Q: How does a binder grip a site where leucines, methionines and aromatic rings lie beside polar, lysine-bearing loops? The target is a DUF1569 domain-containing protein from Planctomycetales, and the binder is a nanobody.

Target: MTVNTKKVAGRREVRYTSYADMMNDVEQMAVGEVRTLGNWSYGQILQHLATSLDSSIEGTGFMLPAPMRWLFTLLMKNRFLYKAIPAGFKTSGKFIPGETSVEEGLMALRHSVERQSQEETCAPHPAFGKITKEEWDAFNLRHAEMHMSFVVKET

Starting nanobody: QVQLVESGGGLVQAGGSLKVSCAASGRTSSRFAMAWFRQAPGKEREFVSGILILDVTYYADSVKGRFTISRDNTKNTVSLQMDSLKPEDTAVYYCAATDDPIMFFGEPEQYDYWGQGTQVTVSS

Modelled complex:
């Protein structure tokens, strides 16, 4: 039975100001046992975040039509970049990660973060169009916060 | 809680027209997105048309130019006018909705609420 991620109680409150902050939390949560409150394992979450970071450089392979991008920019960009991405905002079924261990996911995410520091160009955002690297970084951090909020220590 | 009830299905000859409607009950007359999907026997459910907040509309290629989606917020309904119907349009038509922002409008998993469907049959 799948979990309705819009109605999950017990999510952590996390906020990152940098990729270093994000990685500190990610690495700390990988020590010992964790559970996830959603439908993905911790390894899957890590792999998804790595893929998402890489997409800011390579592109997602997908762009919304211009009228939809204008709607998303008008209504959601400020929230998604500087406030919070809502829990239940779903990815495409084509981007759901396969079985992934925590170690595999960590390796992927570490590599993707390192790549961010070395690459100065970025692809257009599929919902917001051309945005700056700083805006992409803000989006990536809010995206990681949303997913990592579902990762909690075993009690 | 949102409930969706479709109506207006039936039998029509090829080349004809039919209008299906979806009434939503619940908290609000506006949704982020409402959409029509259809499912023919032995096939997967497929996207037909959707309408977003601010009345931004979109259509699957197979129906563009023949189908028109519209919304009446005073009645909390969404309608799909289907013109120039073909036998391959025969299917159960489902209404779907979500209150939350979504990006992959053609994917059924993006929608939280579903009606029970209405049968549309197009005879040759």
């Amino acid at each position: 039975m799948t979990v309705n991620t819009k109605k999950v109680a017990g999510r952590r409150e996390v906020r990152y100001t940098s990729y270093a902050d994000m990685m500190n939390d990610v690495e700390q949560m990988a020590v010992g046992e964790v559970r996830t409150l959603g439908n993905w394992s911790y390894g899957q979450i890590l792999q998804h975040l790595a893929t998402s970071l890489d997409s800011s450089i390579e592109g997602t392979g997908f762009m919304l039509p211009a009228p939809m991008r204008w709607l998303f920019t008008l209504l959601m960009k400020n929230r998604f970049l500087y406030k919070a991405i809502p829990a239940g905002f779903k990815t495409s079924g084509k981007f759901i990660p396969g079985e992934t261990s925590v170690e595999e996911g960590l390796m992927a995410l570490r590599h993707s973060v390192e790549r961010q520091s070395q690459e100065e160009t970025c692809a257009p955002h599929p919902a917001f169009g051309k945005i700056t690297k700083e805006e992409w970084d803000a989006f990536n951090l809010r995206h990681a916060e949303m997913h990592m909020s579902f990762v909690v220590k075993e009690t | 809680q949102v409930q969706l009830v479709e109506s207006g299905g039936g039998l029509v000859q090829a080349g004809g027209s039919l209008k299906v409607s979806c009434a939503a009950s619940g908290r609000t007359s506006s949704r982020f997105a409402m959409a029509w999907f259809r499912q023919a026997p032995g096939k997967e459910r497929e996207f037909v048309s959707g309408i977003l907040i601010l009345d931004v509309t979109y259509y699957a290629d197979s129906v563009k130019g023949r189908f028109t989606i519209s919304r009446d917020n005073t009645k909390n309904t969404v309608s799909l006018q289907m013109d120039s119907l073909k036998p391959e349009d025969t299917a159960v038509y489902y209404c779907a909705a979500t209150d939350d922002p979504i990006m992959f409008f053609g994917e059924p998993e993006q929608y939280d609420y579903w009606g029970q469907g209405t049968q549309v049959t197009v005879s040759s």

A: It has to bury greasy surface while leaving polar groups with partners or water. All structures and outcomes here are computed predictions, not measurements. Numbering is sequential along each chain, not an antibody scheme. Each trial is compared with the incumbent, the best design so far.

Q: After Leu52Phe in CDR2 and Pro101Ile in CDR3, does binding go down?

A: No, predicted binding goes up, and this becomes the incumbent. Binder position 52 trades the target's Leu71 for Met68. Ile101 keeps proline's contacts with target Met76 and Phe89 and adds Phe72. Larger nonpolar side chains plausibly cover this greasy helical surface better, though neither swap can be credited alone.

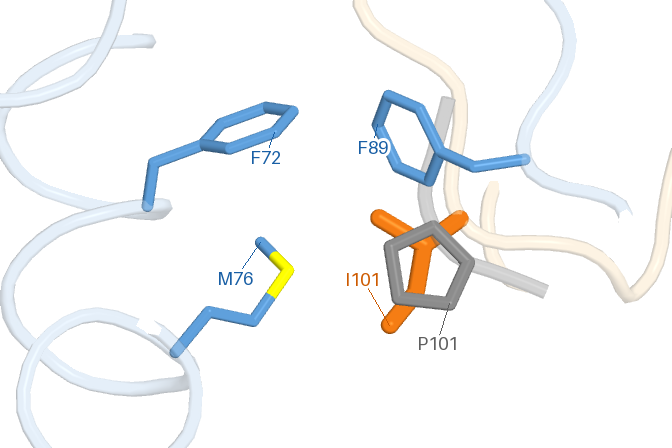
Pro101Ile beside target Phe72, Met76 and Phe89, with the old side chain gray, the new one orange and target residues blue. Each close-up shows one of several predicted models, with close polar atoms joined by dashes; a bond that most other predictions lack is treated as absent in the text.

Q: So if I introduce Ile101Val and Phe104Ile, both in CDR3, does binding drop?

A: Yes, it is predicted to drop steeply, so the incumbent stays. There, Ile101 meets target Phe72, Met76 and Phe89, while Phe104 lies against target Phe62, Thr91, Ser92 and Phe95. The variant cannot be placed reliably, but its smaller side chains may leave both patches underfilled.

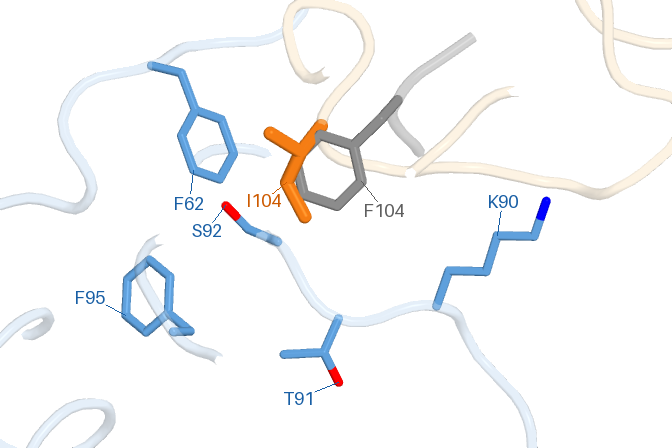
Phe104Ile with target Phe62, Thr91, Ser92 and Phe95.

Q: Do Phe52Ser and Ile101Ser tend to improve binding or spoil it?

A: They spoil it badly in the prediction and are dropped. No trustworthy arrangement emerges. The incumbent's Phe52 covers target Met68, and its Ile101 also has nonpolar partners, so small, polar serines are probably poor substitutes.

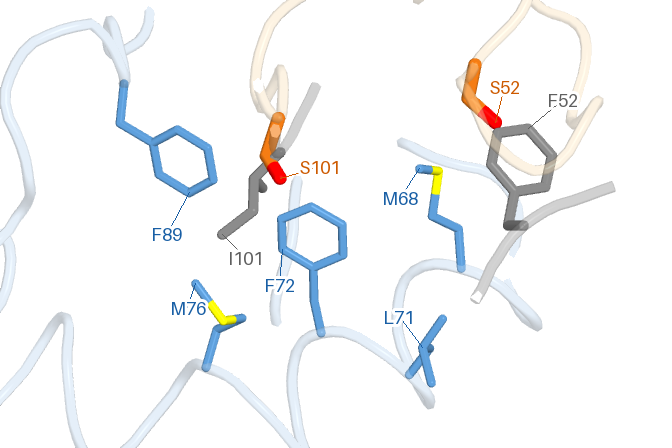
Phe52Ser and Ile101Ser with target Met68, Leu71, Phe72, Met76 and Phe89.

Q: Would Met103Arg and Phe104Trp in CDR3 be worth keeping?

A: No, computed binding declines sharply, and the binding geometry is uncertain. The incumbent's Met103 nestles among target Phe62, Leu64, Phe72 and Phe89. Arginine would bring a charge into those oily surroundings, and tryptophan may be too bulky for the neighboring spot.

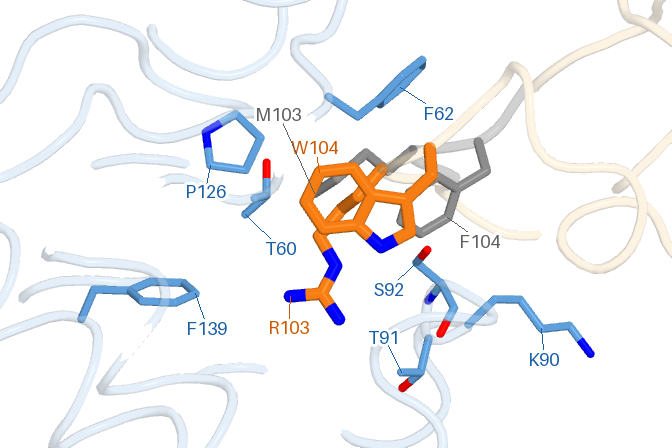
Met103Arg and Phe104Trp with target Phe62, Thr91, Ser92 and Pro126.

Q: Does Ile53Thr in CDR2, with Phe105Ser in CDR3, enhance binding?

A: No, it greatly reduces predicted binding, and the incumbent stands. Its Ile53 touches target Leu71, and its Phe105 covers target Leu64, Pro65 and Met68. The new contacts are unresolved, but both swaps offer hydroxyls to nonpolar partners, a likely mismatch.

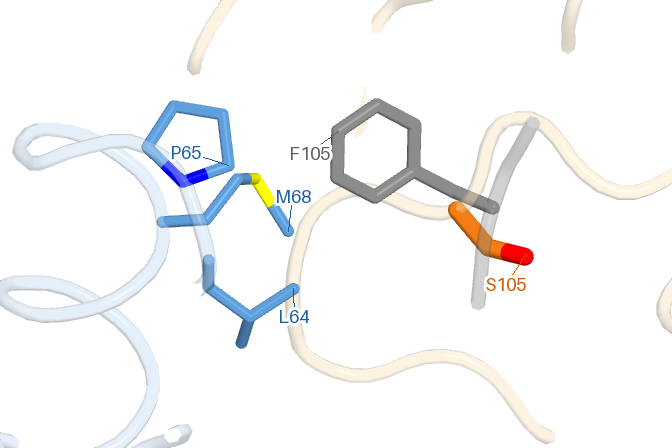
Phe105Ser overlaid on the incumbent's pose, with target Leu64, Pro65 and Met68.

Q: Will the target be bound less tightly after Leu54His and Phe105Ile?

A: Yes, far less tightly by prediction, so neither is kept. In the incumbent, CDR2's Leu54 rests on target Trp70 and Leu71. Histidine is more polar, and isoleucine lacks Phe105's broad ring. Either could matter, but there is no dependable complex to inspect.

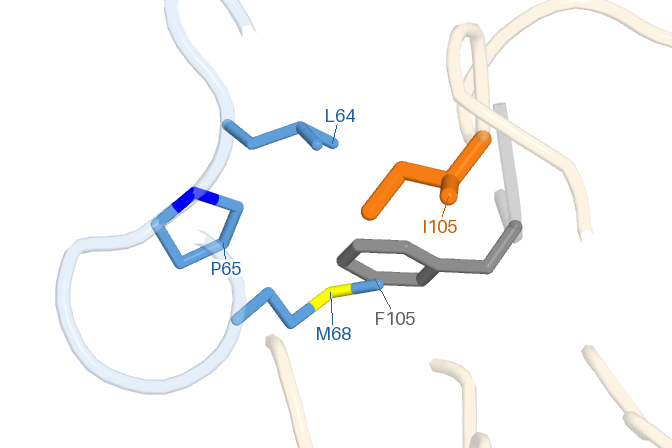
Phe105Ile with target Leu64, Pro65 and Met68.

Q: After Leu54Ile and Tyr58Ala, both in CDR2, does binding fall?

A: Yes, modelled binding falls a long way, leaving the incumbent in place. The variant's placement is unclear. Alanine removes the ring that meets target Pro65, while isoleucine branches closer to the backbone than leucine and may fit target Trp70 and Leu71 less well.

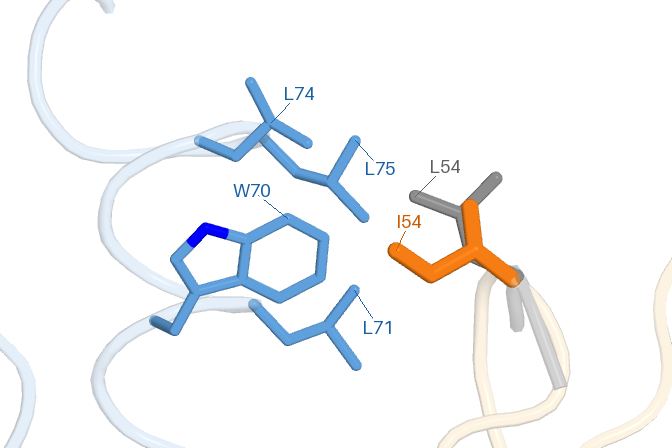
Leu54Ile overlaid on the incumbent's pose, with target Trp70, Leu71, Leu74 and Leu75.

Q: If I introduce Phe32Met in CDR1 and Asp112Asn in CDR3, does binding go down?

A: Yes, the predicted loss is large, and both are discarded. The incumbent's Phe32 touches target Phe72, and its Asp112 forms a salt bridge with target Lys90. Losing the ring or the negative charge could be responsible, though no reliable structure shows which.

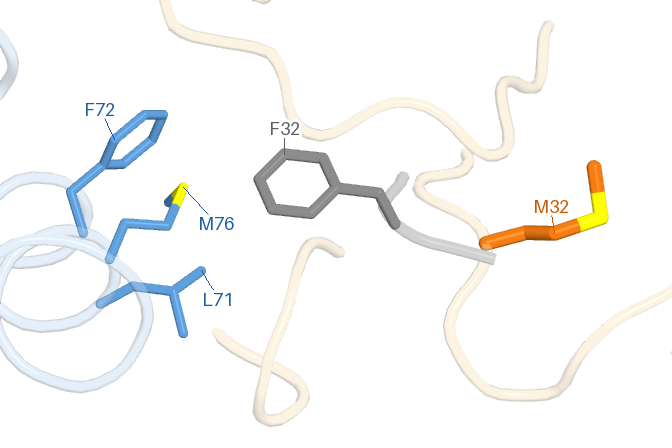
Phe32Met overlaid on the incumbent's pose, with target Leu71, Phe72 and Met76.

Q: Does Tyr58Val with Phe105Ile tend to improve binding or spoil it?

A: It tends to spoil predicted binding, so the incumbent remains. Val58 still reaches target Pro65, but Ile105 retains only target Leu64, giving up Pro65 and Met68. Elsewhere, binder Phe104 loses target Phe95, among other shifts. This suggests that a ring at 105 spans its patch better than a compact, branched chain.

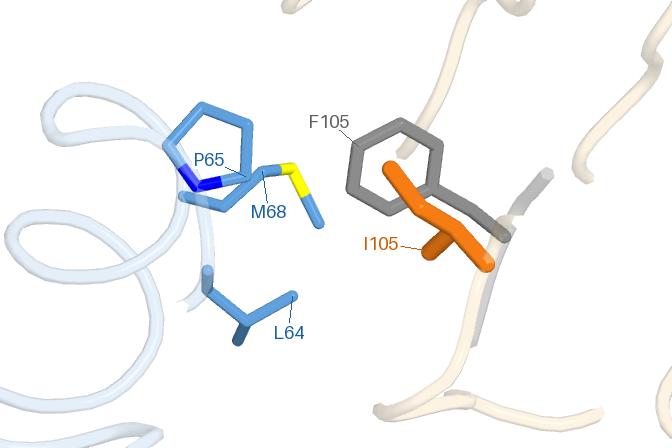
Phe105Ile beside target Leu64, Pro65 and Met68.

Q: If Ile102Pro and Phe104Tyr were adopted in CDR3, would they be worth keeping?

A: No, computed binding declines severely on this incumbent. Its Ile102 only grazes target Phe72, and its Phe104 sits by target Phe62, Thr91, Ser92 and Phe95. Proline restricts the backbone and tyrosine adds a hydroxyl, but without a credible pose the contacts cannot explain the loss.

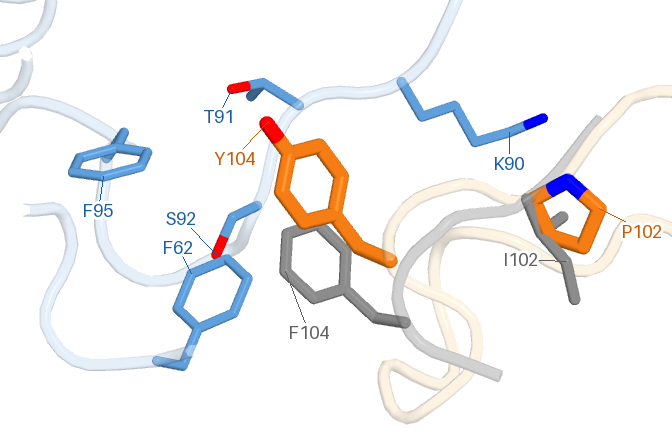
Ile102Pro and Phe104Tyr with target Phe62, Thr91, Ser92 and Phe95.

Q: Does the variant with Ile53Pro and Ile102Pro enhance binding?

A: Yes, it enhances predicted binding and becomes the incumbent. Pro53 keeps the contact with target Leu71, and Pro102 merely brushes target Met68 and Phe72. Nearby, binder Ile101 gains target Leu71 and Leu75 while losing Phe89. The prolines may favor useful loop shapes, even though binder Phe32 leaves target Phe72 and binder Arg31 approaches the like-charged target Arg79.

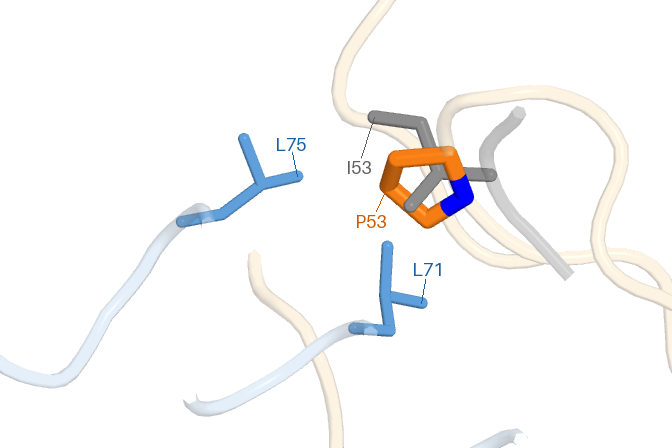
Ile53Pro with target Leu71 and Leu75.

Q: Will the target be held less tightly after Phe104Tyr and Gly106Leu in CDR3?

A: No, more tightly in the prediction, and both swaps join the incumbent. Tyr104 keeps phenylalanine's partners, and position 106 has no consistent target contact before or after. The benefit may be indirect: binder Met103 gains target Met76 and Phe80, binder Tyr58 gains target Met68, and the two arginines separate, although some CDR2 packing is lost. Pro102 and Tyr104 fare badly together in the earlier trial, so their effect seems to depend on the surrounding sequence.

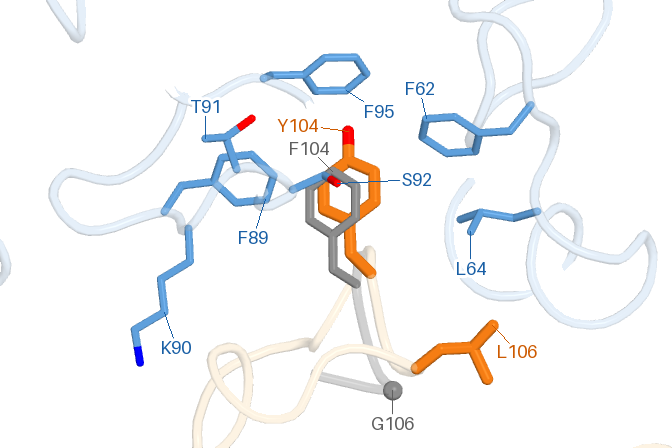
Phe104Tyr and Gly106Leu with target Phe62, Thr91, Ser92 and Phe95.

Q: After Met103Ile and Glu107Gln in CDR3, does binding go down?

A: Yes, predicted binding goes far down, and the incumbent holds. Met103 reaches target Phe72, Met76, Phe80, Phe89, Ala127 and Phe128, whereas isoleucine meets just Phe62 and Phe72. Gln107 preserves the hydrogen bond to target Ser92 but loses the packing there and the bond to Gly93's backbone. Methionine's flexible reach probably matters, though the swaps are not separated.

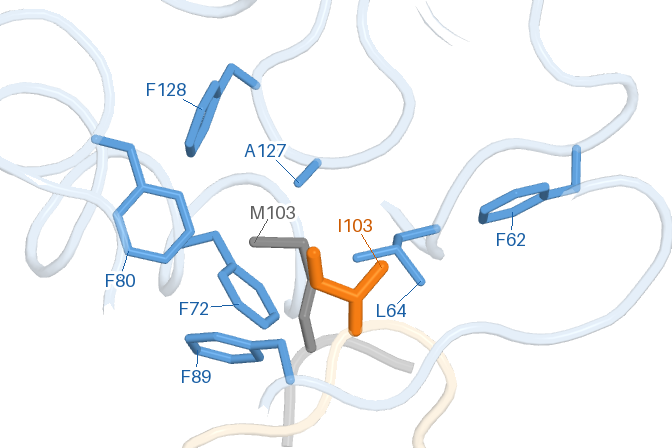
Met103Ile with target Phe62, Phe72, Phe80, Phe89, Ala127 and Phe128.

Q: And if I introduce Pro53Val and Glu107Tyr, does it drop?

A: Yes, a large drop is predicted, so neither carries forward. The incumbent's Pro53 touches target Leu75, and its Glu107 hydrogen-bonds to target Ser92 and Gly93. Valine may loosen CDR2, and tyrosine may not fit the polar loop, but the variant has no convincing placement.

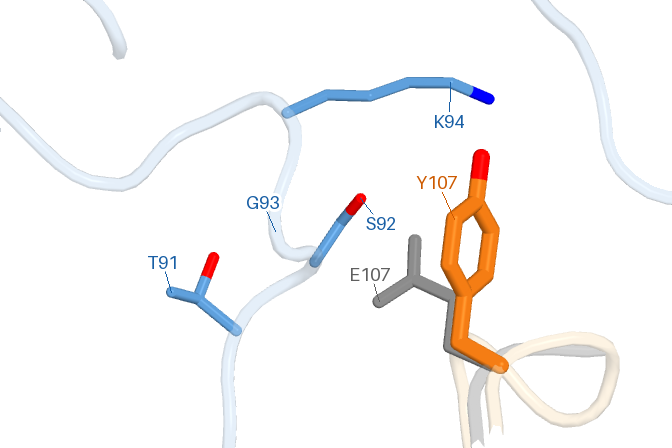
Glu107Tyr overlaid on the incumbent's pose, with target Thr91, Ser92, Gly93 and Lys94.

Q: Do Tyr58Phe and Tyr104Phe improve binding or spoil it?

A: They spoil modelled binding considerably and are rejected. Each removes a hydroxyl. Phe58 keeps target Pro65 but loses Met68, while position 104 keeps its partners. Binder Met103 gains target Leu64 but loses Met76, Phe80 and Ala127. The hydroxyls may influence how the loops sit, though neither shows a hydrogen bond to the target.

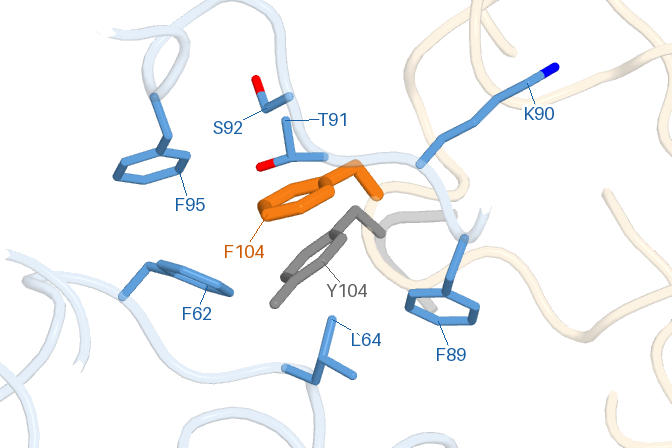
Tyr104Phe with target Phe62, Thr91, Ser92 and Phe95.

Q: Which design is best overall?

A: The one carrying Leu52Phe, Ile53Pro, Pro101Ile, Ile102Pro, Phe104Tyr and Gly106Leu. Its predicted binding is far better than the starting nanobody's, and its interface is modelled with confidence.

Final nanobody: QVQLVESGGGLVQAGGSLKVSCAASGRTSSRFAMAWFRQAPGKEREFVSGIFPLDVTYYADSVKGRFTISRDNTKNTVSLQMDSLKPEDTAVYYCAATDDIPMYFLEPEQYDYWGQGTQVTVSS

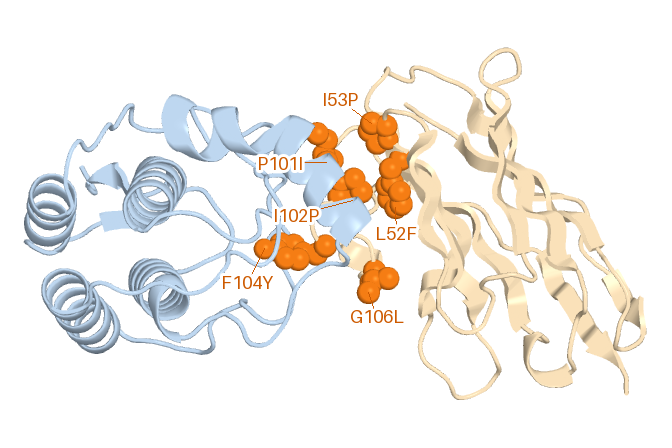
The whole final complex, with the target pale blue, the binder pale orange and side chains that differ from the start as orange spheres.

Q: What does this target want from a binder?

A: The predictions favor nonpolar cover over the target's helical surface from Met68 to Met76, supplied by binder Phe52, Pro53, Leu54, Val56 and Ile101. They favor flexible methionine at 103 among the target's phenylalanines, tyrosine at 104 against target Phe62 and Phe95, and the rings of binder Tyr58 and Phe105 over target Pro65 and Met68. Binder Pro102 and Leu106 may contribute through loop shape.

At the polar edge, the favored design pairs its Glu107 with target Ser92 and Gly93, its Gln110 with target Lys90's backbone, its Asp100 with target Lys6, and its Asp112 with both lysines.

Because the swaps come in pairs, these individual preferences are inferences. Still, the predictions argue against small polar or charged residues on the greasy face, against trading the binder's aromatic rings for smaller chains, and against neutralizing its acids at 107 and 112.